# Substitutions in an antibody Fv against a phage integrase domain

The target is the N-terminal SAM-like domain of a phage integrase from Geodermatophilus.

Target sequence: MTVAAWSEQWLAAQTGIKPSTRYRYGSLLRTHVLPLWGRYRLADVTHAEVAAWVASLRSKASAPSTVRQAHRVFSLLLELAVRDGRIPAIRPPAFPCRG

Starting Fv, with heavy (HC) and light (LC) chains each numbered sequentially: VH: EVQLVESGGGLIQPGGSLRLSCVVSGFDSFLSLESWIRQAPGKGLEWVSVIYFVNRKSYADSVKGRFTISRDSSQNTLYLQMNSLRAEDTAVYYCARYQNTKEAWGQGTLVTVSS VL: DIQMTQSPSPLSASVGDRVTITCQASQDTYKYLNWYQQKPGKAPKLLIHDFSTLQAGVPSRFSGSGSGTDFTFTISSLQPEDIATYYCQQAMDVPWTFGGGTKVEIK

Backbone model:
């Protein structure tokens, strides 16, 4: 199962969130996550790769809040994948706190 | 612009081995995927293998255990090692790079497996 | 594996005609479908990704539509340089399977 396929199932499973939040999750996935990750197998995503991705978003002058939100949405879909037993307990690193 | 050039094709007997090379020139390879895709003469396209930025790999069932994709980052070169070749492996082999919704292909190299 | 069935194959049309090619997937691909053009003796070229988004430099006469299992590729006014074989490809799951292709010829 690719990240793209899982993201569709994950987004459909978000039944308890506001419509505006669902729209924002979809936008973040389409704009920032899926162009780079969509073809990856879900089981092949590593902590090191996600960290490198976050660093890349920062170096490309993406707004810091957008970087955090894209990272958060990707983390949420991976957390559900772990909880549902689709992948081992692999989690993207927490977004570093900056003072 | 990204350019890809395949080499190493040729005529080989069944059971033989052959290594294809793909030299990739151009831009930033961050989070890119490189693939081999083949096309038998007069037939359609068949995905063969992919290697991800951190060297994770996947293969079509038809080549699994016989073909190995690899990369030499210092030479910007992608490889396909083909062992235990069969007549049905006869095809033009293309390499391709996908990155950030863009995809570039080489011009292909012909592999003919015939006794 | 997700099988992709493409029709028609082949297709003959006149310059200026509207050309329509369909692609049907054996499983839901949502919107993760690509269209390629392959001219004789050349490598395939990606024209459309995510079912409807044109690659840079692709003429606006090319378009894609559909969702789920049923997708359509359209050339609004066929030009002589559009003689090629067109392939769909699902990008939802590995192996990334291609349709059988549609060879477009000018009458």
């Amino acid at each position: 199962m690719t990240v793209a396929a899982w993201s569709e199932q994950w987004l459909a499973a978000q039944t308890g969130i506001k419509p505006s939040t669902r729209y924002r999750y979809g936008s973040l996935l389409r704009t920032h996550v899926l162009p780079l990750w969509g073809r990856y197998r879900l089981a092949d995503v590593t902590h090191a790769e996600v960290a490198a991705w976050v660093a890349s978003l920062r170096s490309k002058a993406s707004a810091p809040s957008t970087v955090r939100q894209a990272h958060r949405v990707f983390s949420l879909l991976l957390e559900l994948a772990v909880r549902d037993g689709r992948i081992p307990a692999i989690r993207p690193p927490a977004f570093p706190c900056r003072g | 612009e990204v350019q890809l050039v395949e080499s190493g094709g040729g005529l080989i007997q069944p059971g033989g081995s052959l290594r294809l090379s793909c030299v990739v020139s151009g831009f930033d390879s961050f989070l890119s995927l490189e693939s081999w895709i083949r096309q038998a003469p007069g037939k359609g396209l068949e995905w063969v293998s992919v290697i991800y930025f951190v060297n994770r790999k996947s293969y079509a069932d038809s080549v699994k255990g016989r073909f190995t994709i690899s990369r030499d980052s210092s030479q910007n070169t992608l490889y396909l090692q083909m062992n235990s070749l069969r007549a049905e492996d006869t095809a033009v082999y293309y390499c391709a790079r996908y990155q950030n919704t863009k995809e570039a292909w080489g011009q292909g190299t012909l592999v003919t497996v015939s006794s | 594996d997700i099988q992709m069935t493409q029709s028609p194959s082949p297709l003959s049309a006149s310059v200026g005609d509207r050309v329509t090619i369909t692609c049907q997937a054996s499983q839901d691909t949502y919107k993760y479908l690509n269209w390629y053009q392959q001219k004789p003796g050349k490598a395939p070229k990606l024209l459309i990704h995510d079912f409807s988004t044109l690659q840079a430099g692709v003429p606006s006469r090319f378009s894609g539509s559909g969702s789920g299992t049923d997708f359509t590729f359209t050339i609004s006014s066929l030009q002589p340089e559009d003689i090629a074989t067109y392939y769909c490809q699902q990008a939802m799951d590995v192996p990334w399977t291609f349709g059988g292709g549609t060879k477009v010829e000018i009458k």

Every structure and outcome here is a computed prediction, not a laboratory measurement.

## Step 1

HC Tyr98→Arg is paired with LC Val94→Ile. The tyrosine hydrogen-bonds to the backbone of target Pro35 and lies against target Arg39, while the valine touches target Arg41.

Predicted binding is reduced, so the starting design remains the parent sequence. The variant cannot be placed reliably on the target. Repulsion between the new arginine and target Arg39 is plausible, but either substitution could be responsible.

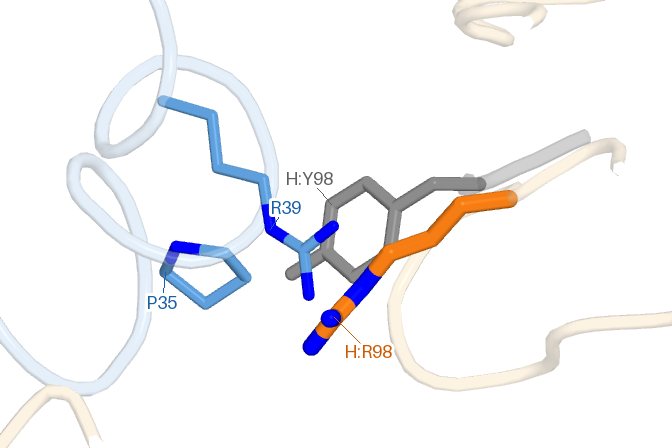
HC Tyr98→Arg overlaid on the earlier pose, with the old side chain gray, the new one orange, and target Pro35 and Arg39 blue. These views use one predicted model apiece and draw its polar contacts as dashes; the description keeps to bonds found in a majority of the models.

## Step 2

HC Phe30→Ser replaces a ring that rests on target Ala52, Trp53 and Ser56.

The variant scores below the parent sequence and is dropped. No dependable binding geometry emerges, and serine is probably too small and polar to cover this largely nonpolar patch.

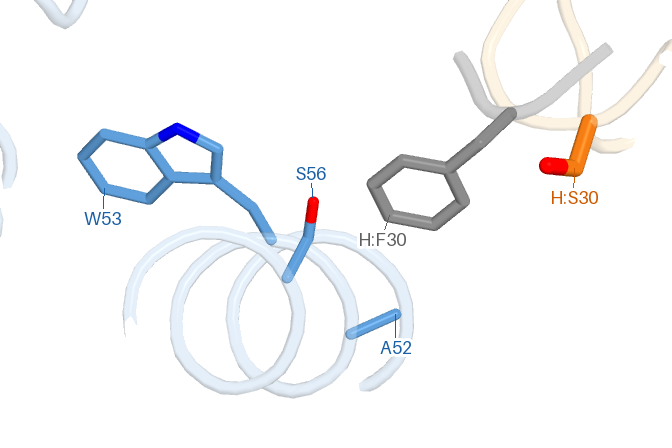
HC Phe30→Ser overlaid on the earlier pose, beside target Ala52, Trp53 and Ser56.

## Step 3

HC Arg56→Tyr comes with LC Trp96→Gln. The arginine forms a salt bridge with target Asp44 and hydrogen-bonds to its backbone; the tryptophan lies against target Arg39.

The pair is predicted to be deleterious and is discarded. Its docking is uncertain, so the cost could lie in lost charge pairing, lost aromatic packing or both.

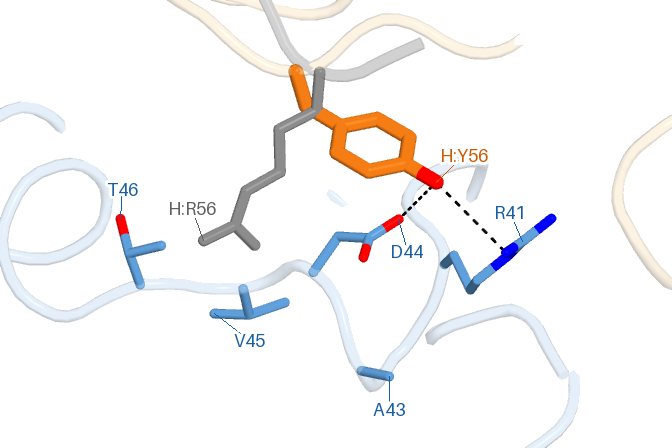
HC Arg56→Tyr near target Arg41, Asp44 and Thr46.

## Step 4

HC Asp28→Gln accompanies HC Tyr98→Asn. The aspartate has no consistent target contact, whereas the tyrosine engages target Pro35 and Arg39.

This variant is predicted to bind more weakly, and the parent sequence stays. The modelled complex is unreliable, though asparagine may be too short to do the tyrosine's job.

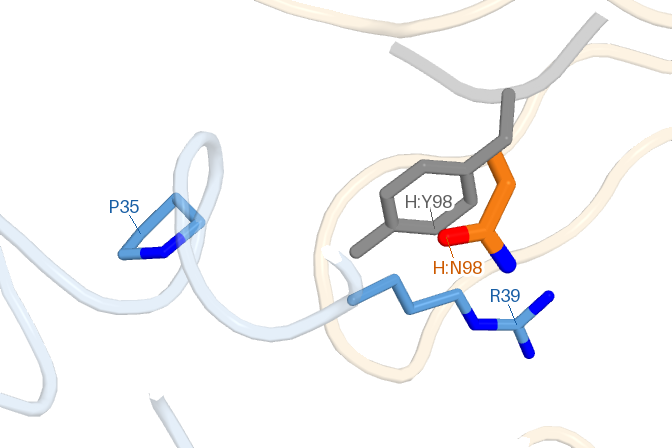
HC Tyr98→Asn with target Pro35 and Arg39.

## Step 5

HC Tyr98→Thr and LC Tyr30→Arg replace two rings, the first contacting target Pro35 and Arg39, the second target Glu8.

Predicted binding is reduced, with no trustworthy pose, and neither is kept. Three replacements of HC Tyr98 have now accompanied a decline. This suggests the ring matters, although none was tested alone.

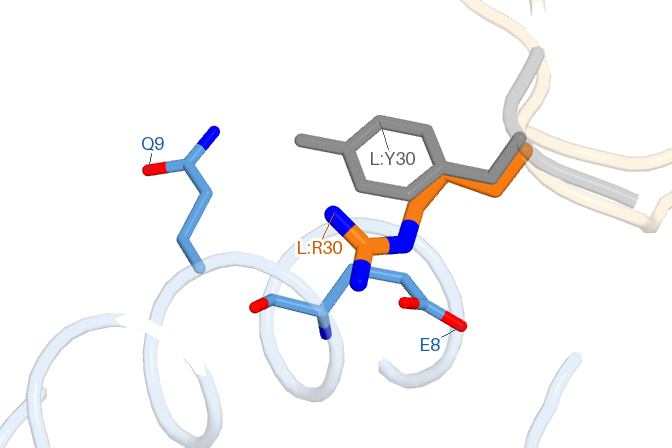
LC Tyr30→Arg overlaid on the earlier pose, near target Glu8 and Gln9.

## Step 6

HC Val54→Thr alters a side chain that sits against target Glu49.

Predicted binding is improved, and the variant becomes the parent sequence. Threonine keeps that contact, and HC Leu31 gains a backbone hydrogen bond to target Tyr40. Exchanging a methyl for a hydroxyl preserves the branched shape and probably suits the charged neighbour better.

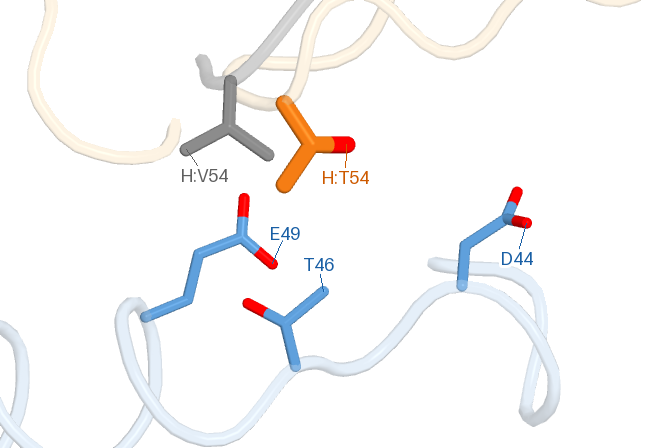
HC Val54→Thr among target Asp44, Thr46 and Glu49.

## Step 7

HC Arg56→Lys is combined with LC Trp96→Glu. The arginine is salt-bridged to target Asp44, and the tryptophan touches target Arg39.

The pair scores above the parent sequence, and both are carried forward. Lysine still touches target Asp44 but lacks the salt bridge, while glutamate forms one with target Arg39. That charge pair, unavailable to the glutamine of step 3, is a likely source of the gain, although the two substitutions cannot be separated.

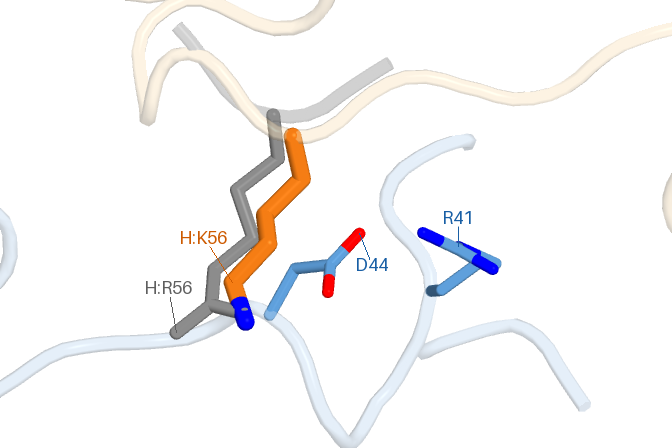
HC Arg56→Lys beside target Arg41 and Asp44.

## Step 8

HC Tyr52→Gln joins HC Asn100→Met. The tyrosine lies against target Tyr40 and Arg41, the asparagine against target Leu36.

Predicted binding is sharply reduced, and both are dropped. Glutamine touches target Tyr40 and hydrogen-bonds to the backbone of target Arg41, while methionine meets target Pro35 and Leu36. However, HC Phe53 loses contact with target Tyr40. The aromatic packing there may be worth more than the new contacts.

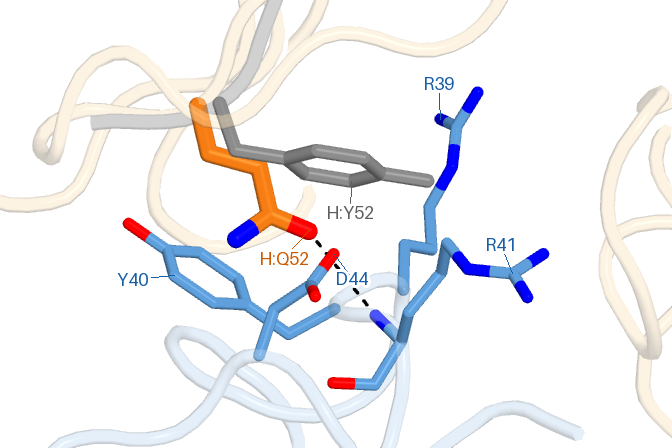
HC Tyr52→Gln with target Arg39, Tyr40, Arg41 and Asp44.

## Step 9

HC Gln99→Tyr is made together with LC Tyr30→Leu. The glutamine has no lasting target contact, and the LC tyrosine touches target Glu8.

The variant is predicted to bind more tightly and becomes the parent sequence. HC Tyr99 covers target Pro35 and Leu36, and the leucine meets target Ala5. HC Ser32 and Phe53 now reach target Leu36 in place of HC Leu31, although HC Phe53 leaves target Tyr40 and HC Tyr98 loses its hydrogen bond. Better burial of nonpolar surface plausibly outweighs those losses.

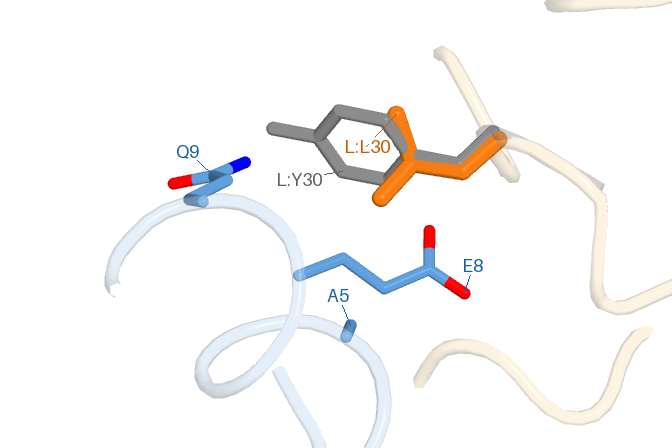
LC Tyr30→Leu near target Ala5, Glu8 and Gln9, with the old binder overlaid on the new pose.

## Step 10

LC Ala91→Thr and LC Asp93→Ala change residues with only glancing contacts, the first with target Thr2 and Arg39, the second with target Met1, Thr2 and Arg41.

Together they are predicted to be beneficial and are retained. Threonine settles against target Arg39, while the new alanine stays marginal. A snugger fit around that arginine, removal of a poorly paired charge, or both may help.

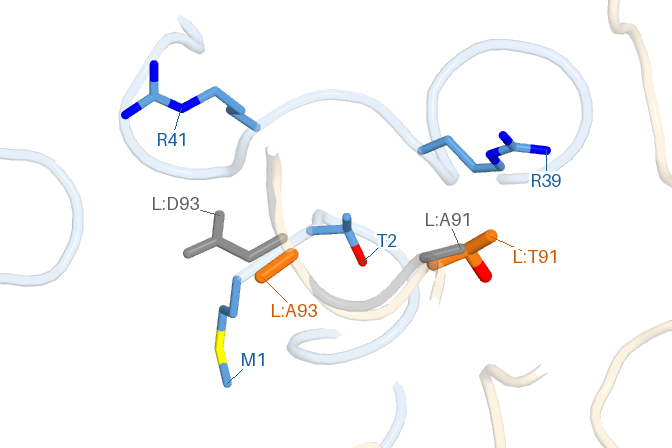
LC Asp93→Ala and Ala91→Thr with target Met1, Thr2, Arg39 and Arg41.

## Step 11

HC Ser32→Thr is paired with LC Leu30→Pro. The serine touches target Leu36 and hydrogen-bonds to its backbone; the leucine rests on target Ala5.

The variant scores below the parent sequence and is set aside. Threonine instead makes a backbone hydrogen bond to target Tyr40, and proline has no stable contact. Neighbours rearrange, with HC Thr54 losing target Tyr40. The extra methyl or proline's rigid backbone may shift the loops.

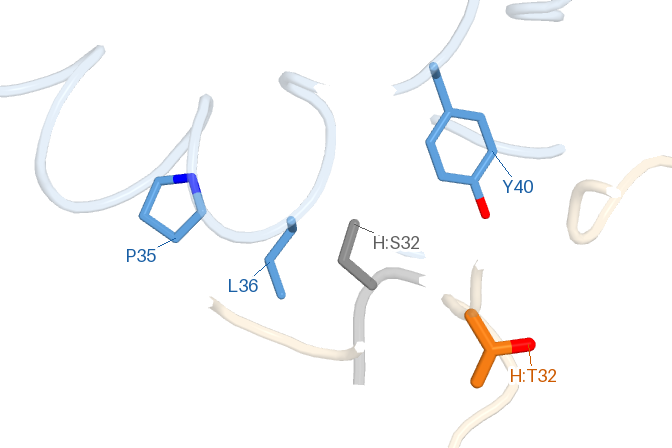
HC Ser32→Thr near target Pro35, Leu36 and Tyr40.

## Step 12

HC Ser58→His comes with the reversion LC Ala93→Asp. The serine only grazes target Arg41, as the alanine does target Met1 and Thr2.

Predicted binding is greatly reduced, so the parent sequence stands. Histidine contacts target Arg41 and hydrogen-bonds to target Asp44, while aspartate remains peripheral. HC Ser32 and Thr54 lose their hydrogen bonds to the target. The larger side chain may displace the binder, and the restored charge may also cost something.

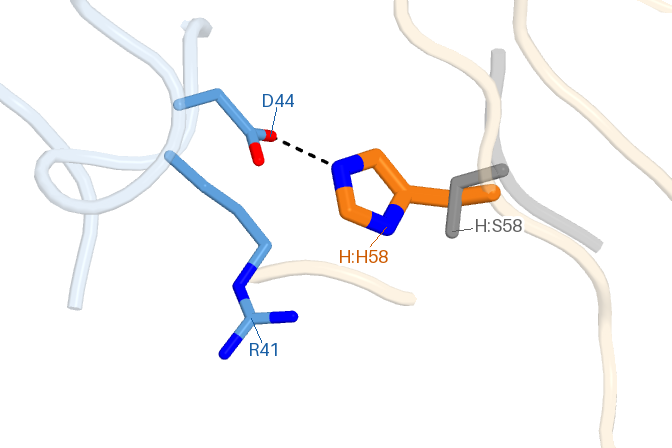
HC Ser58→His beside target Arg41 and Asp44.

## Step 13

HC Ser58→Tyr accompanies LC Tyr32→Leu. The serine skims target Arg41. The LC tyrosine lies across target Ala4, Ala5 and Glu8, hydrogen-bonding to the first's backbone and to the glutamate.

The pair is predicted to be strongly deleterious and is discarded. HC Tyr58 hydrogen-bonds to target Arg41 and Asp44, but leucine retains only the alanine contacts, and HC Ser32 and Phe53 leave target Leu36. Both the missing LC hydrogen bonds and bulk at HC position 58 are plausible causes.

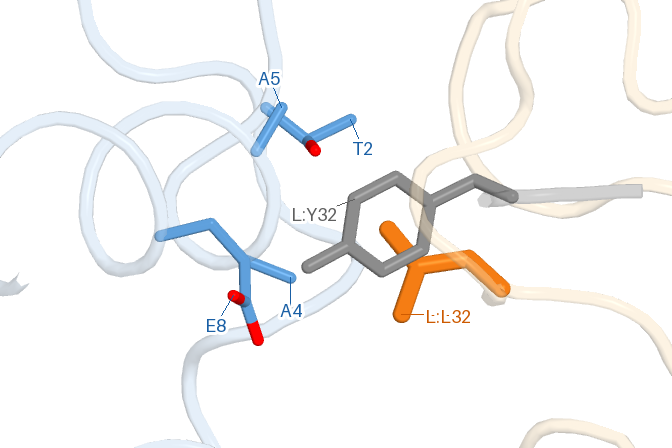
LC Tyr32→Leu with target Thr2, Ala4, Ala5 and Glu8.

## Step 14

HC Phe53→Trp is combined with LC Val94→Glu. The phenylalanine nestles among target Leu36, Trp37 and Tyr40, and the valine touches target Arg41.

The variant scores far below the parent sequence and is dropped. With no credible pose, contacts cannot explain why. Tryptophan may overfill the site, or glutamate may be costly to bury despite the nearby arginine.

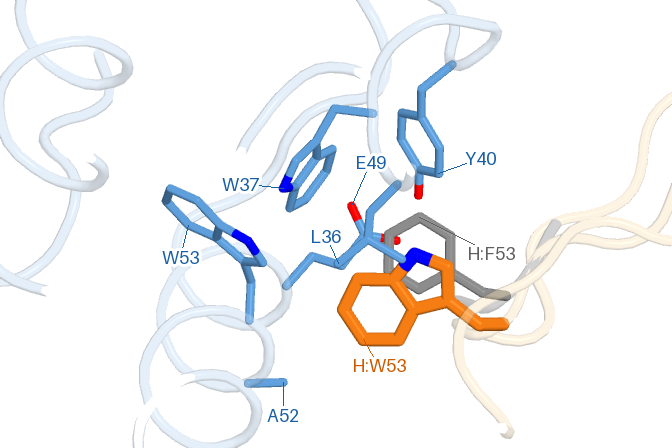
HC Phe53→Trp amid target residues including Leu36, Trp37 and Tyr40.

## Step 15

HC Leu31→Phe joins HC Thr54→Asp. The leucine brushes target Leu36; the threonine hydrogen-bonds to target Tyr40 and touches target Glu49.

This variant is predicted to bind much more weakly and is not kept. Phenylalanine reaches target Leu36, Trp53 and Ser56. Aspartate preserves the hydrogen bond but puts negative charge beside target Glu49, and HC Ser32 and Lys56 lose bonds to the target backbone. Repulsion probably contributes, perhaps along with crowding by the ring.

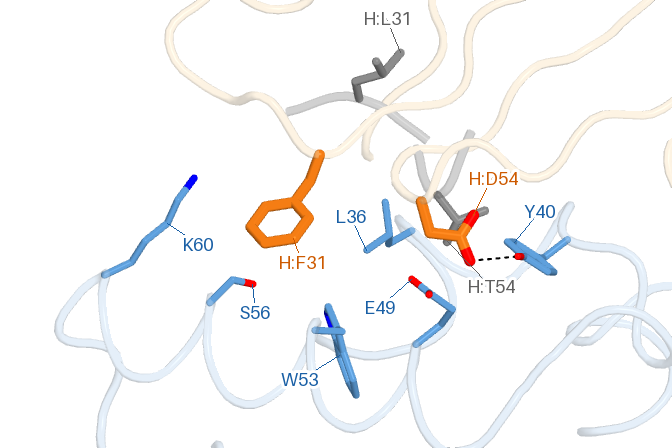
HC Thr54→Asp and Leu31→Phe near target Leu36, Tyr40, Glu49, Trp53 and Ser56.

## Step 16

HC Leu31→Asn is paired with HC Asn100→Gly. The leucine lightly contacts target Leu36, while HC Asn100 touches target Pro35 and shares a backbone-to-backbone hydrogen bond with it.

Predicted binding is essentially unchanged, and the parent sequence is retained. HC Asn31 stays marginal, and glycine keeps the backbone bond, which needs no side chain. HC Ser32 loses its hydrogen bond and LC Lys31 its salt bridge to target Glu8, suggesting that neither is indispensable.

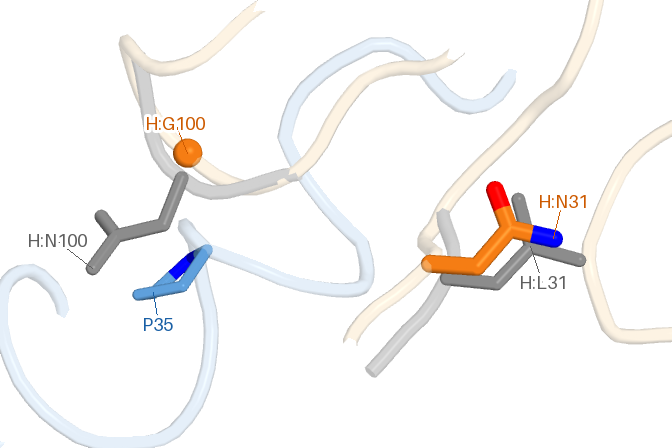
HC Asn100→Gly and Leu31→Asn with target Pro35.

## The final design

The best design comes from step 10 and scores far above the start. It carries HC Val54→Thr, Arg56→Lys and Gln99→Tyr, plus LC Tyr30→Leu, Ala91→Thr, Asp93→Ala and Trp96→Glu.

Final sequence: VH: EVQLVESGGGLIQPGGSLRLSCVVSGFDSFLSLESWIRQAPGKGLEWVSVIYFTNKKSYADSVKGRFTISRDSSQNTLYLQMNSLRAEDTAVYYCARYYNTKEAWGQGTLVTVSS VL: DIQMTQSPSPLSASVGDRVTITCQASQDTLKYLNWYQQKPGKAPKLLIHDFSTLQAGVPSRFSGSGSGTDFTFTISSLQPEDIATYYCQQTMAVPETFGGGTKVEIK

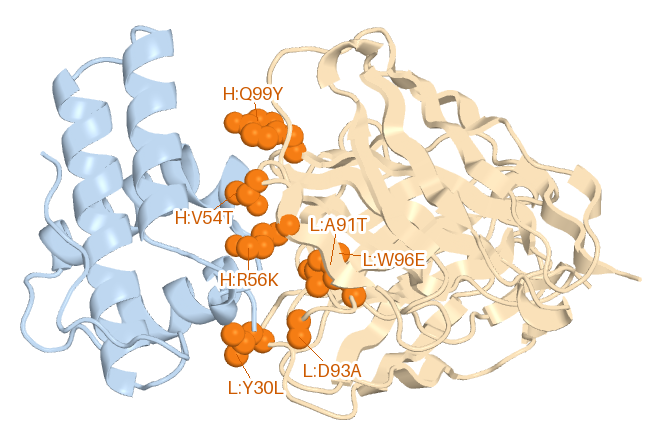
The final complex, with the target pale blue, the binder pale orange and side chains that differ from the start as orange spheres.

## What this target wants

The predictions favor surrounding target Arg39 with acidic partners, LC Glu96 and HC Glu103, supported by packing from HC Tyr98 and LC Thr91. They favor aromatic rings at HC positions 52, 53 and 99 over target Pro35, Leu36, Trp37 and Tyr40. Near target Glu49, they favor small, neutral, polar HC Thr54, with HC Lys56 supplying a salt bridge in the final model. Toward the target's N terminus, LC Tyr32 offers both a ring and hydrogen bonds, while LC Leu30 and Met92 cover target Ala5.

The predictions disfavor serine at HC position 30, at least in the starting design. Paired substitutions also argue, less directly, against replacing HC Tyr52, HC Tyr98 or LC Tyr32, enlarging HC Phe53 or Ser58, and placing an acid at HC position 54. Added contacts alone are a poor guide, since several variants gain them while disturbing others and are predicted to bind much more weakly.